A surface that mixes exposed hydrophobic side chains with carboxylates poses a double problem: a binder must cover the nonpolar groups without stripping the charged ones of water and leaving them unpaired. The site examined here, on a START-like domain-containing protein from Bacteroidota, presented this mixture across helix, strands and loops. The binder was a nanobody of 117 residues. All structures and changes in binding were computed, not measured.

Target sequence: MKGSGRNERKVELEYQVNTSPGVLFKRLSTPSGLSEWFANDVNLAGNVFTFMWDGDSKKAELVDKKENKFVRFRWISDKNEAQHHFAFKVTRDELTGEVSLTVTEEINEEEDIDEVISLWNYQIGELKRLIGA

Starting nanobody: QVQLQESGGGLVEAGGSLRLSCLGSGLSSSTLVRGWFRQAPGKEREFVASIFTVDDSTNYADSVKGRFTISRDNAKNTVYLQMSSLKPEDTAVYYCAGRPPHIWAVWGQGTQVTVSS

Structure prediction before any mutation:
């Protein structure tokens, strides 16, 4: 982890998702799954995802994953935004069986936290409608 | 092709009012936030106001709260910035912008607002 010049602002959001970890994880970790809710289109070359919105795109490298547990991405940028990550984590409560999705995203100084939260709430809402949760 | 075009800028006296318009074309439903930024000569671009297209909730920079109002007309794909009680420090080029998730991706060319004392 490189600390020099690093922005430490981030959001961490937790959602209850009434589905199995496997069903949820497929929508978080594959091009076809992510294209159903996260972006208009998603392409994968090697470990680099290209997400497309409104005729523009943003690339992210898949840097770590564990099946049915988590996937971690790093945004690729031409600017000094290298090192910004976002991640999805799937957990199941051993006592209740409840499945939770945790979304973490590092954000820069210019991003409004409330807007970022609203955007994630909207997108996760679309995901939950997609999977019937 | 996604494009944003600002209009309504001009010269106005301090204390006056001005309404900026931003016509969007080619925007998809994934452009969830529309907003305004401004840049004065020699300064960094700064956020002014935004509107979330899903529920029309708004956000404002502290420097403009109570004086500026962002609104939109979905039928015309147009976002407005109503500016009141203008001050010389509001002088800047105003840019409208659109934000798909995770990126401010669409920018207009800008319109000049000059507030004379």
């Amino acid at each position: 982890m490189k600390g020099s010049g690093r922005n430490e602002r981030k959001v961490e959001l937790e959602y209850q998702v009434n589905t199995s970890p496997g069903v949820l994880f497929k929508r978080l970790s594959t091009p076809s799954g992510l294209s159903e809710w996260f972006a208009n289109d998603v392409n994968l070359a090697g470990n680099v995802f290209t997400f497309m919105w409104d005729g523009d795109s943003k690339k992210a490298e898949l840097v770590d994953k564990k099946e049915n547990k988590f996937v971690r991405f790093r945004w690729i940028s031409d600017k000094n935004e290298a090192q910004h990550h976002f991640a999805f984590k799937v957990t199941r409560d051993e006592l209740t069986g409840e499945v939770s999705l945790t979304v973490t995203e590092e954000i820069n100084e210019e991003e409004d936290i409330d807007e970022v939260i609203s955007l994630w709430n909207y997108q996760i809402g679309e995901l939950k409608r997609l999977i019937g949760a | 092709q996604v494009q944003l075009q600002e209009s309504g800028g001009g010269l106005v006296e301090a204390g006056g009012s001005l309404r900026l318009s931003c016509l969007g074309s080619g925007l998809s439903s994934s452009t969830l936030v529309r907003g305004w930024f401004r840049q004065a000569p020699g300064k960094e671009r700064e956020f002014v106001a935004s509107i979330f297209t899903v529920d029309d909730s708004t956000n404002y920079a502290d420097s403009v709260k109570g004086r500026f109002t962002i609104s939109r007309d979905n039928a015309k794909n147009t976002v407005y910035l109503q500016m009141s009680s203008l001050k010389p420090e509001d002088t800047a080029v105003y840019y409208c912008a659109g934000r798909p998730p995770h990126i401010w991706a669409v920018w207009g060319q800008g319109t000049q607002v000059t507030v004379s004392s």

Residues were numbered sequentially along each chain, not by an antibody scheme. Each variant was made from, and compared with, the incumbent, the best design up to that point.

The first variant combined L27I, T31S and L32D in CDR1. Binder Leu27 had grazed target Asp54, Thr31 had hydrogen-bonded to it, and Leu32 had rested on target Leu119 and Tyr122. The predicted interaction was weakened, and no reliable pose emerged. A carboxylate against a hydrophobic patch was a plausible cause, although the substitutions were not separated.

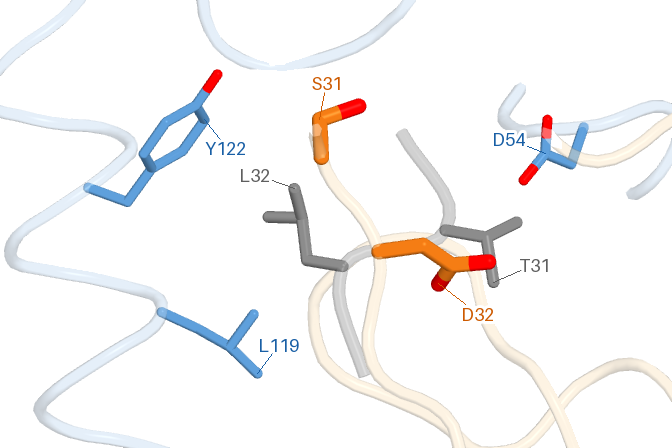
T31S and L32D are laid onto the earlier pose near target Asp54, Leu119 and Tyr122, with old side chains gray, new ones orange and target residues blue. Only one of the repeated predictions is pictured each time, with dashes for its possible hydrogen bonds; some don't hold up in repeat predictions, and the text doesn't count them.

V54F enlarged a CDR2 valine that lay against target Tyr122. Predicted binding strength seemed level with that of the incumbent, which was retained. The phenylalanine met the same tyrosine and found no new partner. Elsewhere, binder Phe52 reached target Glu115, while binder Ser50 and Asn59 lost their hydrogen bonds to target Glu115 and Asp112.

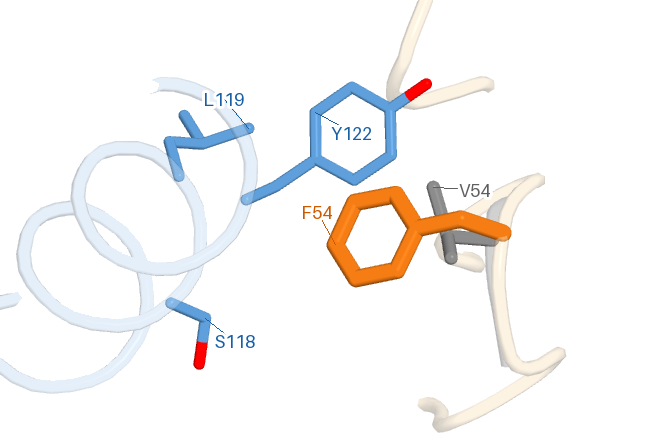
V54F is shown with target Ser118, Leu119 and Tyr122.

P100Y replaced a CDR3 proline that touched target Trp53. In the modelled complex, the variant bound far more favorably, and it became the incumbent. Tyr100 kept the tryptophan contact and extended to target Asp54 and Asp56, so the broad ring probably covered surface that proline could not reach. Binder Phe52 also gained contact with target Tyr122, though binder Thr31 and Asn59 lost hydrogen bonds.

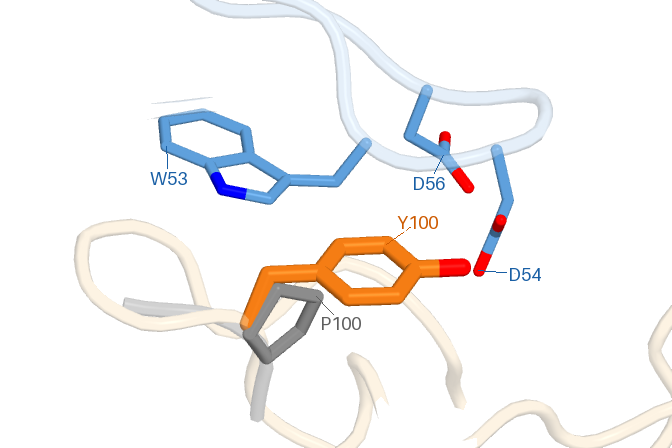
P100Y is shown with target Trp53, Asp54 and Asp56.

I103F altered a CDR3 isoleucine lying against target Trp53 and Lys58. Its computed effect on binding was favorable, and it was carried forward with Tyr100. Phe103 retained both partners and added target Ser57, suggesting that a larger, flatter side chain fitted this stretch of strand better.

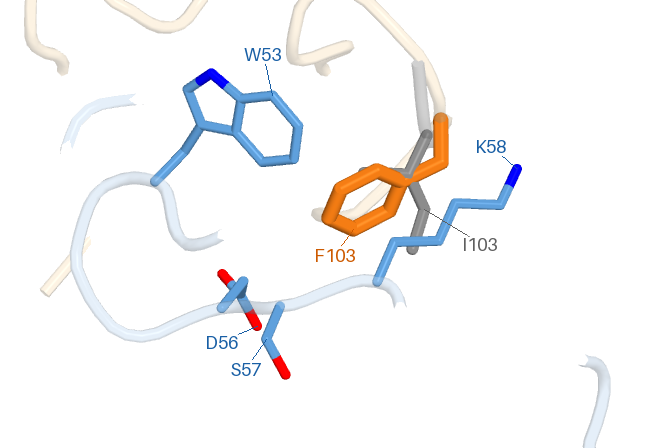
I103F is shown with target Trp53, Asp56, Ser57 and Lys58.

P101M changed the CDR3 proline that contacted target Trp53 and Gln123. In predicted binding, the advantage went to the incumbent by a wide margin. Methionine touched target Leu119, Trp120 and Gln123 but left Trp53. Binder His102 also lost its backbone hydrogen bond to target Lys58, and binder Phe103 its contact with target Ser57. The rigid proline may have held the loop in a shape that served its neighbors.

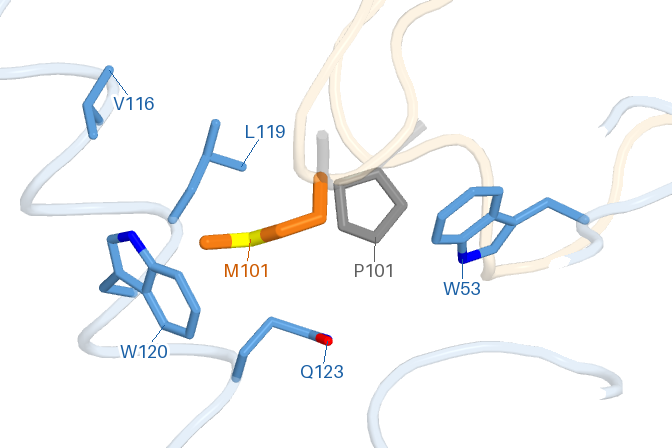
P101M is shown with target Trp53, Val116, Leu119, Trp120 and Gln123.

S28T, T53L and A105S were introduced together. In the binder, Ser28 (CDR1) had hydrogen-bonded to target Asp54, Thr53 (CDR2) had lacked a steady partner, and Ala105 (CDR3) had touched target Asp56. The combination left predicted binding about as it was and was not kept. Thr28 only brushed Asp54 and Leu53 remained unengaged, while binder Ser105 and Ser30 gained hydrogen bonds to target Asp56 and Asp54, respectively. Small gains and losses may have cancelled.

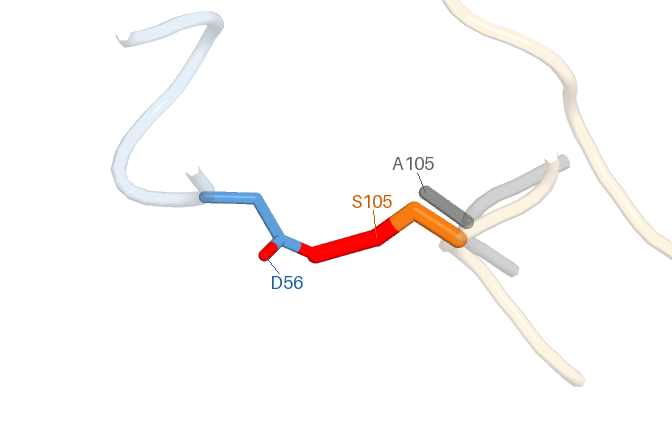
A105S is shown with target Asp56.

F52W, R99Y and P101S spanned CDR2 and CDR3. Binder Phe52 had covered target Ser118, Leu119 and Tyr122; binder Arg99 had formed salt bridges with target Glu111 and Glu115 and touched Leu119; and binder Pro101 had met target Trp53 and Gln123. The predicted interaction was greatly weakened, and the nanobody could not be placed with confidence. Lost charge pairing, a looser loop and crowding by tryptophan could each have contributed.

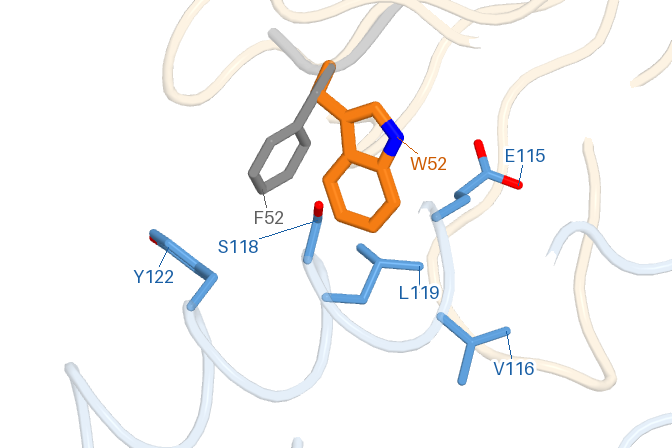
F52W is laid onto the earlier pose with target Glu115, Val116, Ser118, Leu119 and Tyr122.

R99M changed only the arginine that paired with target Glu111 and Glu115 and lay on Leu119. Predicted binding strength seemed far lower than for the incumbent. Methionine preserved the leucine contact but could form no salt bridges, and binder Phe103 and Ala105 drew away from target Ser57 and Asp56. Nonpolar packing alone apparently could not replace a positive charge beside these glutamates.

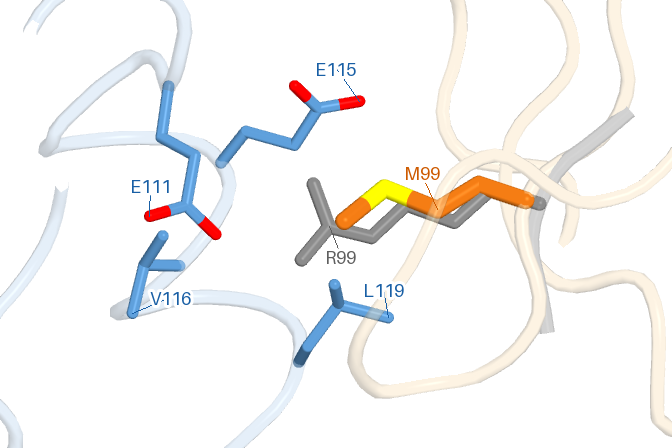
R99M is shown with target Glu111, Glu115, Val116 and Leu119.

S30D, L32V and F52L were combined next. Binder Ser30, in CDR1, had hydrogen-bonded to target Asn40 and touched Trp53, while binder Leu32 and Phe52 had shared target Leu119 and Tyr122. In the modelled complex, the variant bound less favorably than the incumbent. Asp30 kept the serine's contacts and bonded to the backbone of target Asp54, but sat near that residue's negative charge. Val32 no longer reached Tyr122, and Leu52 only skimmed target Glu115 and Ser118. Repulsion and thinner coverage of the helix were both plausible causes.

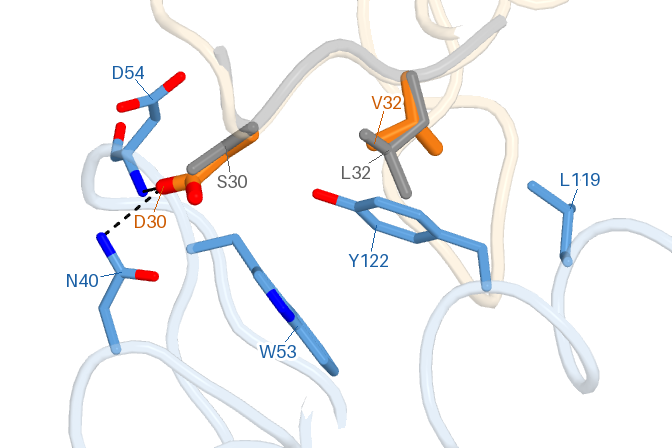
S30D and L32V are shown with target Asn40, Trp53, Asp54, Leu119 and Tyr122.

S28T, taken alone, added a methyl group to the serine that hydrogen-bonded to target Asp54. Its computed effect on binding was neutral, and the incumbent stood. Thr28 kept the bond and also leaned against the aspartate, an addition that apparently mattered little by itself.

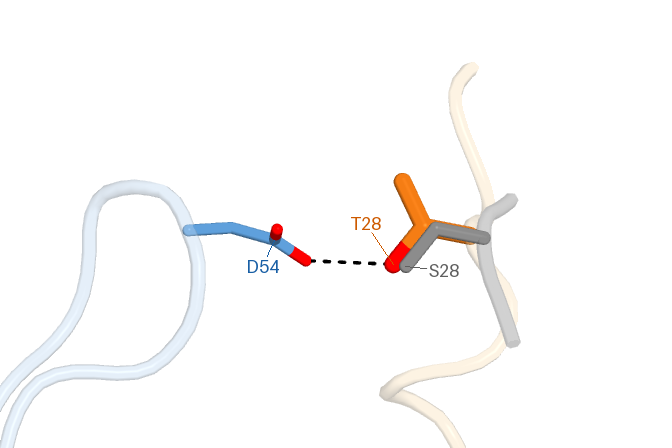
S28T is shown with target Asp54.

F103V exchanged the ring resting on target Trp53, Ser57 and Lys58 for a branched aliphatic group. The predicted advantage lay heavily with the incumbent. Valine reached only Trp53, and binder Ser30, Tyr100 and His102 also lost contacts. The order of phenylalanine, then isoleucine, then valine suggested that this position rewarded enough size to span from the tryptophan to Ser57 and Lys58.

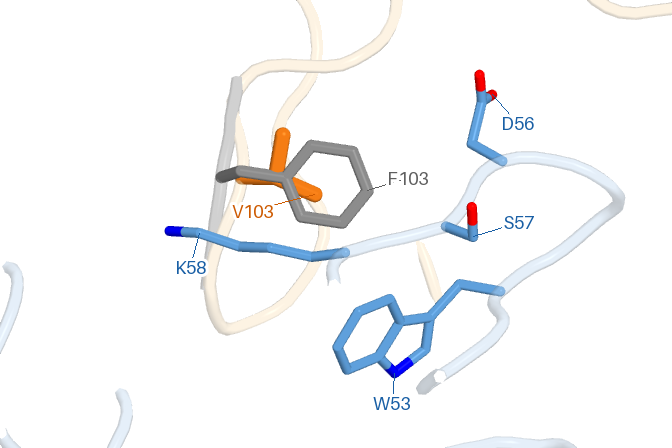
F103V is shown with target Trp53, Asp56, Ser57 and Lys58.

S50N, Y100Q and P101L were applied together. Binder Ser50, in CDR2, had hydrogen-bonded to target Glu115. Binder Tyr100 had covered target Trp53, Asp54 and Asp56, bonding to the last, and binder Pro101 had touched target Trp53 and Gln123. The combination greatly weakened predicted binding and gave no dependable pose. Removing the tyrosine ring and the proline fitted earlier results as an explanation, but no single substitution could be blamed.

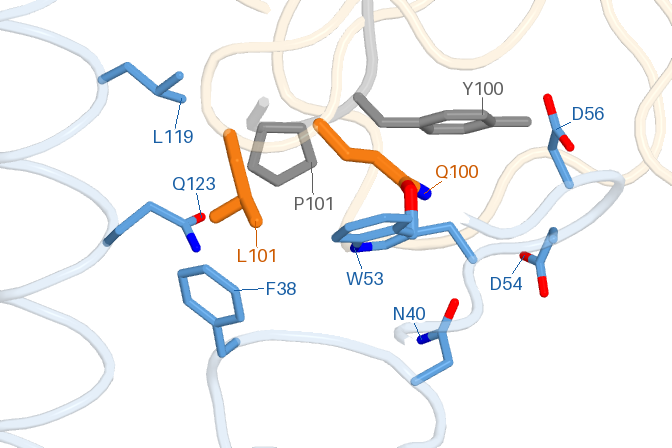
Y100Q and P101L are shown with target Phe38, Asn40, Trp53, Asp54, Asp56, Leu119 and Gln123.

W104K placed a positive charge at a CDR3 position where tryptophan had made only glancing contact with target Glu115. The predicted interaction was greatly weakened, and the binding geometry became uncertain. Direct contacts did not explain this result. The tryptophan may have supported the loop from within the nanobody.

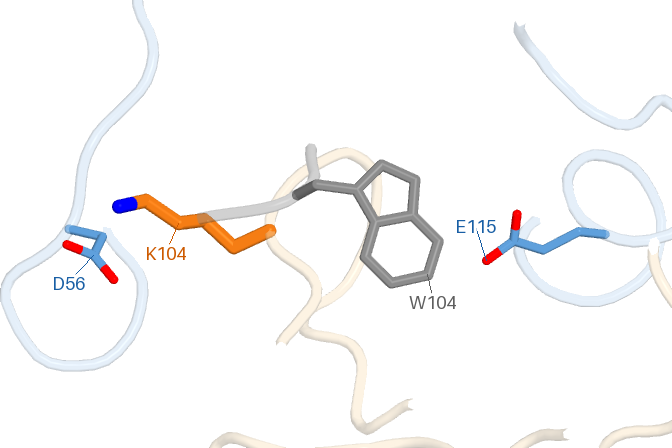
W104K is shown with target Asp56 and Glu115.

L32F put an aromatic ring in place of the leucine on target Leu119 and Tyr122. Predicted binding strength seemed far lower than for the incumbent. Phe32 kept both partners, but CDR3 lost the salt bridge from Arg99 to target Glu115, the backbone bond from His102 to target Lys58, and the contact of Phe103 with target Ser57. The extra bulk probably displaced that loop, so the cost appeared away from the substitution.

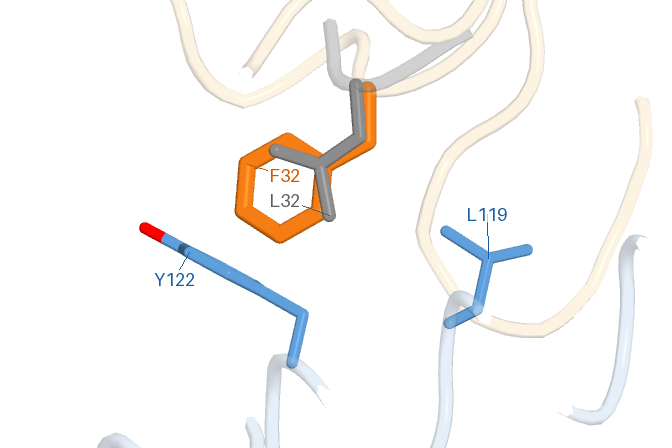
L32F is shown with target Leu119 and Tyr122.

R99K offered a different cation in place of the arginine that bridged target Glu111 and Glu115 and touched Leu119. In the modelled complex, the variant bound less favorably than the incumbent. Lysine held Glu115 and Leu119 but not Glu111; elsewhere in the binder, Asn59 gained a hydrogen bond while Tyr100 and His102 lost contacts. The decline was milder than with methionine, suggesting that charge mattered and that arginine's longer, forked side chain better served both glutamates.

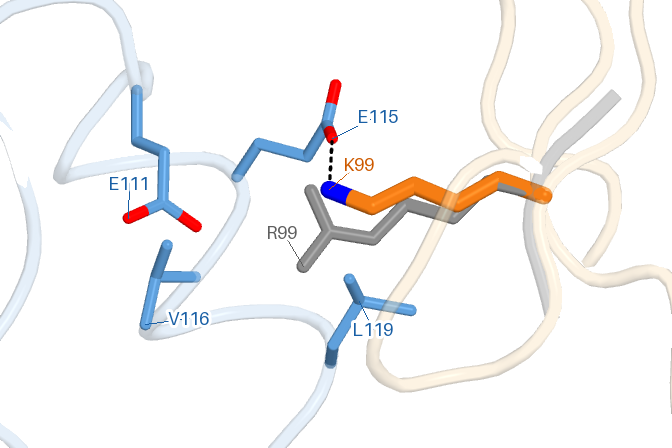
R99K is shown with target Glu111, Glu115, Val116 and Leu119.

S28T, V54P and A105S altered all three binding loops. Binder Ser28 had hydrogen-bonded to target Asp54, binder Val54 had lain on target Tyr122, and binder Ala105 had touched target Asp56. The predicted advantage went to the variant, which became the incumbent. Thr28 both bonded to and leaned on Asp54, Pro54 stayed on Tyr122, and Ser105 hydrogen-bonded to Asp56. Binder Tyr100 left Asp56 and bonded to Asp54 instead, while binder Ser30 parted from target Trp53. Since S28T and A105S had been neutral alongside T53L, stiffening of CDR2 by proline may have helped, but V54P was never tested alone.

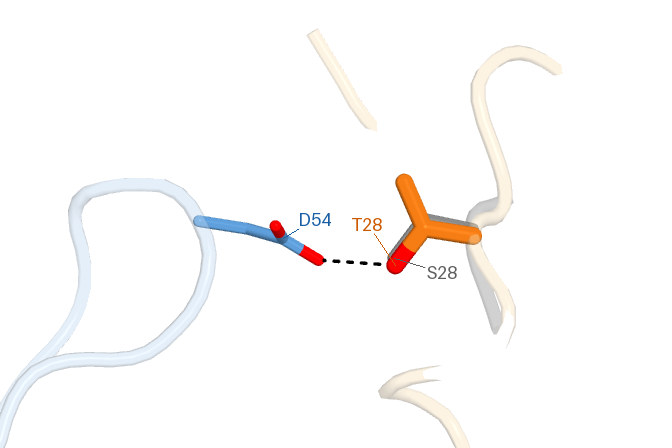
S28T is shown beside target Asp54.

This variant was the best design overall, carrying S28T, V54P, P100Y, I103F and A105S. Its interface was modelled with confidence, and its predicted binding was far better than that of the starting nanobody.

Final sequence: QVQLQESGGGLVEAGGSLRLSCLGSGLTSSTLVRGWFRQAPGKEREFVASIFTPDDSTNYADSVKGRFTISRDNAKNTVYLQMSSLKPEDTAVYYCAGRYPHFWSVWGQGTQVTVSS

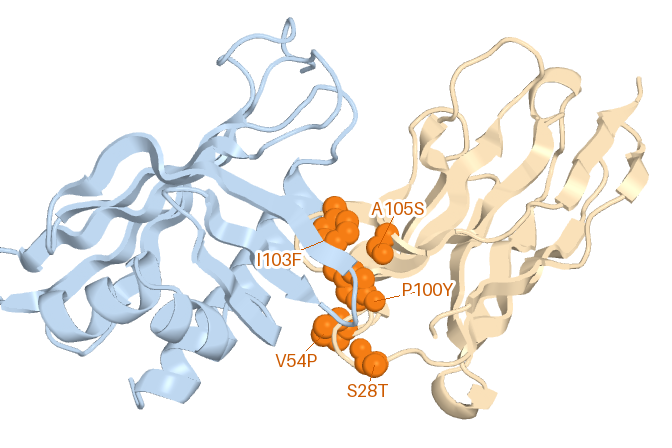
The final complex is shown with the target pale blue, the binder pale orange and the side chains that differ from the start as orange spheres.

Taken together, the predictions favored an interface carried by CDR3. Its preferred residues were arginine at 99 to pair with target Glu111 and Glu115, tyrosine at 100 and phenylalanine at 103 to cover target Trp53 and its neighbors, and proline at 101 and tryptophan at 104, probably to maintain the loop's shape. Binder His102 sat among target Phe38, Trp53, Trp75 and Trp120 but was never varied. Over target Leu119 and Tyr122, the favored design kept a medium-sized leucine at binder position 32 and phenylalanine at 52, although the latter was changed only in combinations. Small hydroxyl side chains at binder positions 28 and 105 suited target Asp54 and Asp56, with a predicted gain only in the company of proline at 54.

The predictions argued against removing the binder's charge at 99, shrinking 103, enlarging 32, or replacing Pro101 or Trp104. More tentatively, because the evidence came from combined substitutions, they also disfavored adding carboxylates against the target's hydrophobic helix face or beside its Asp54.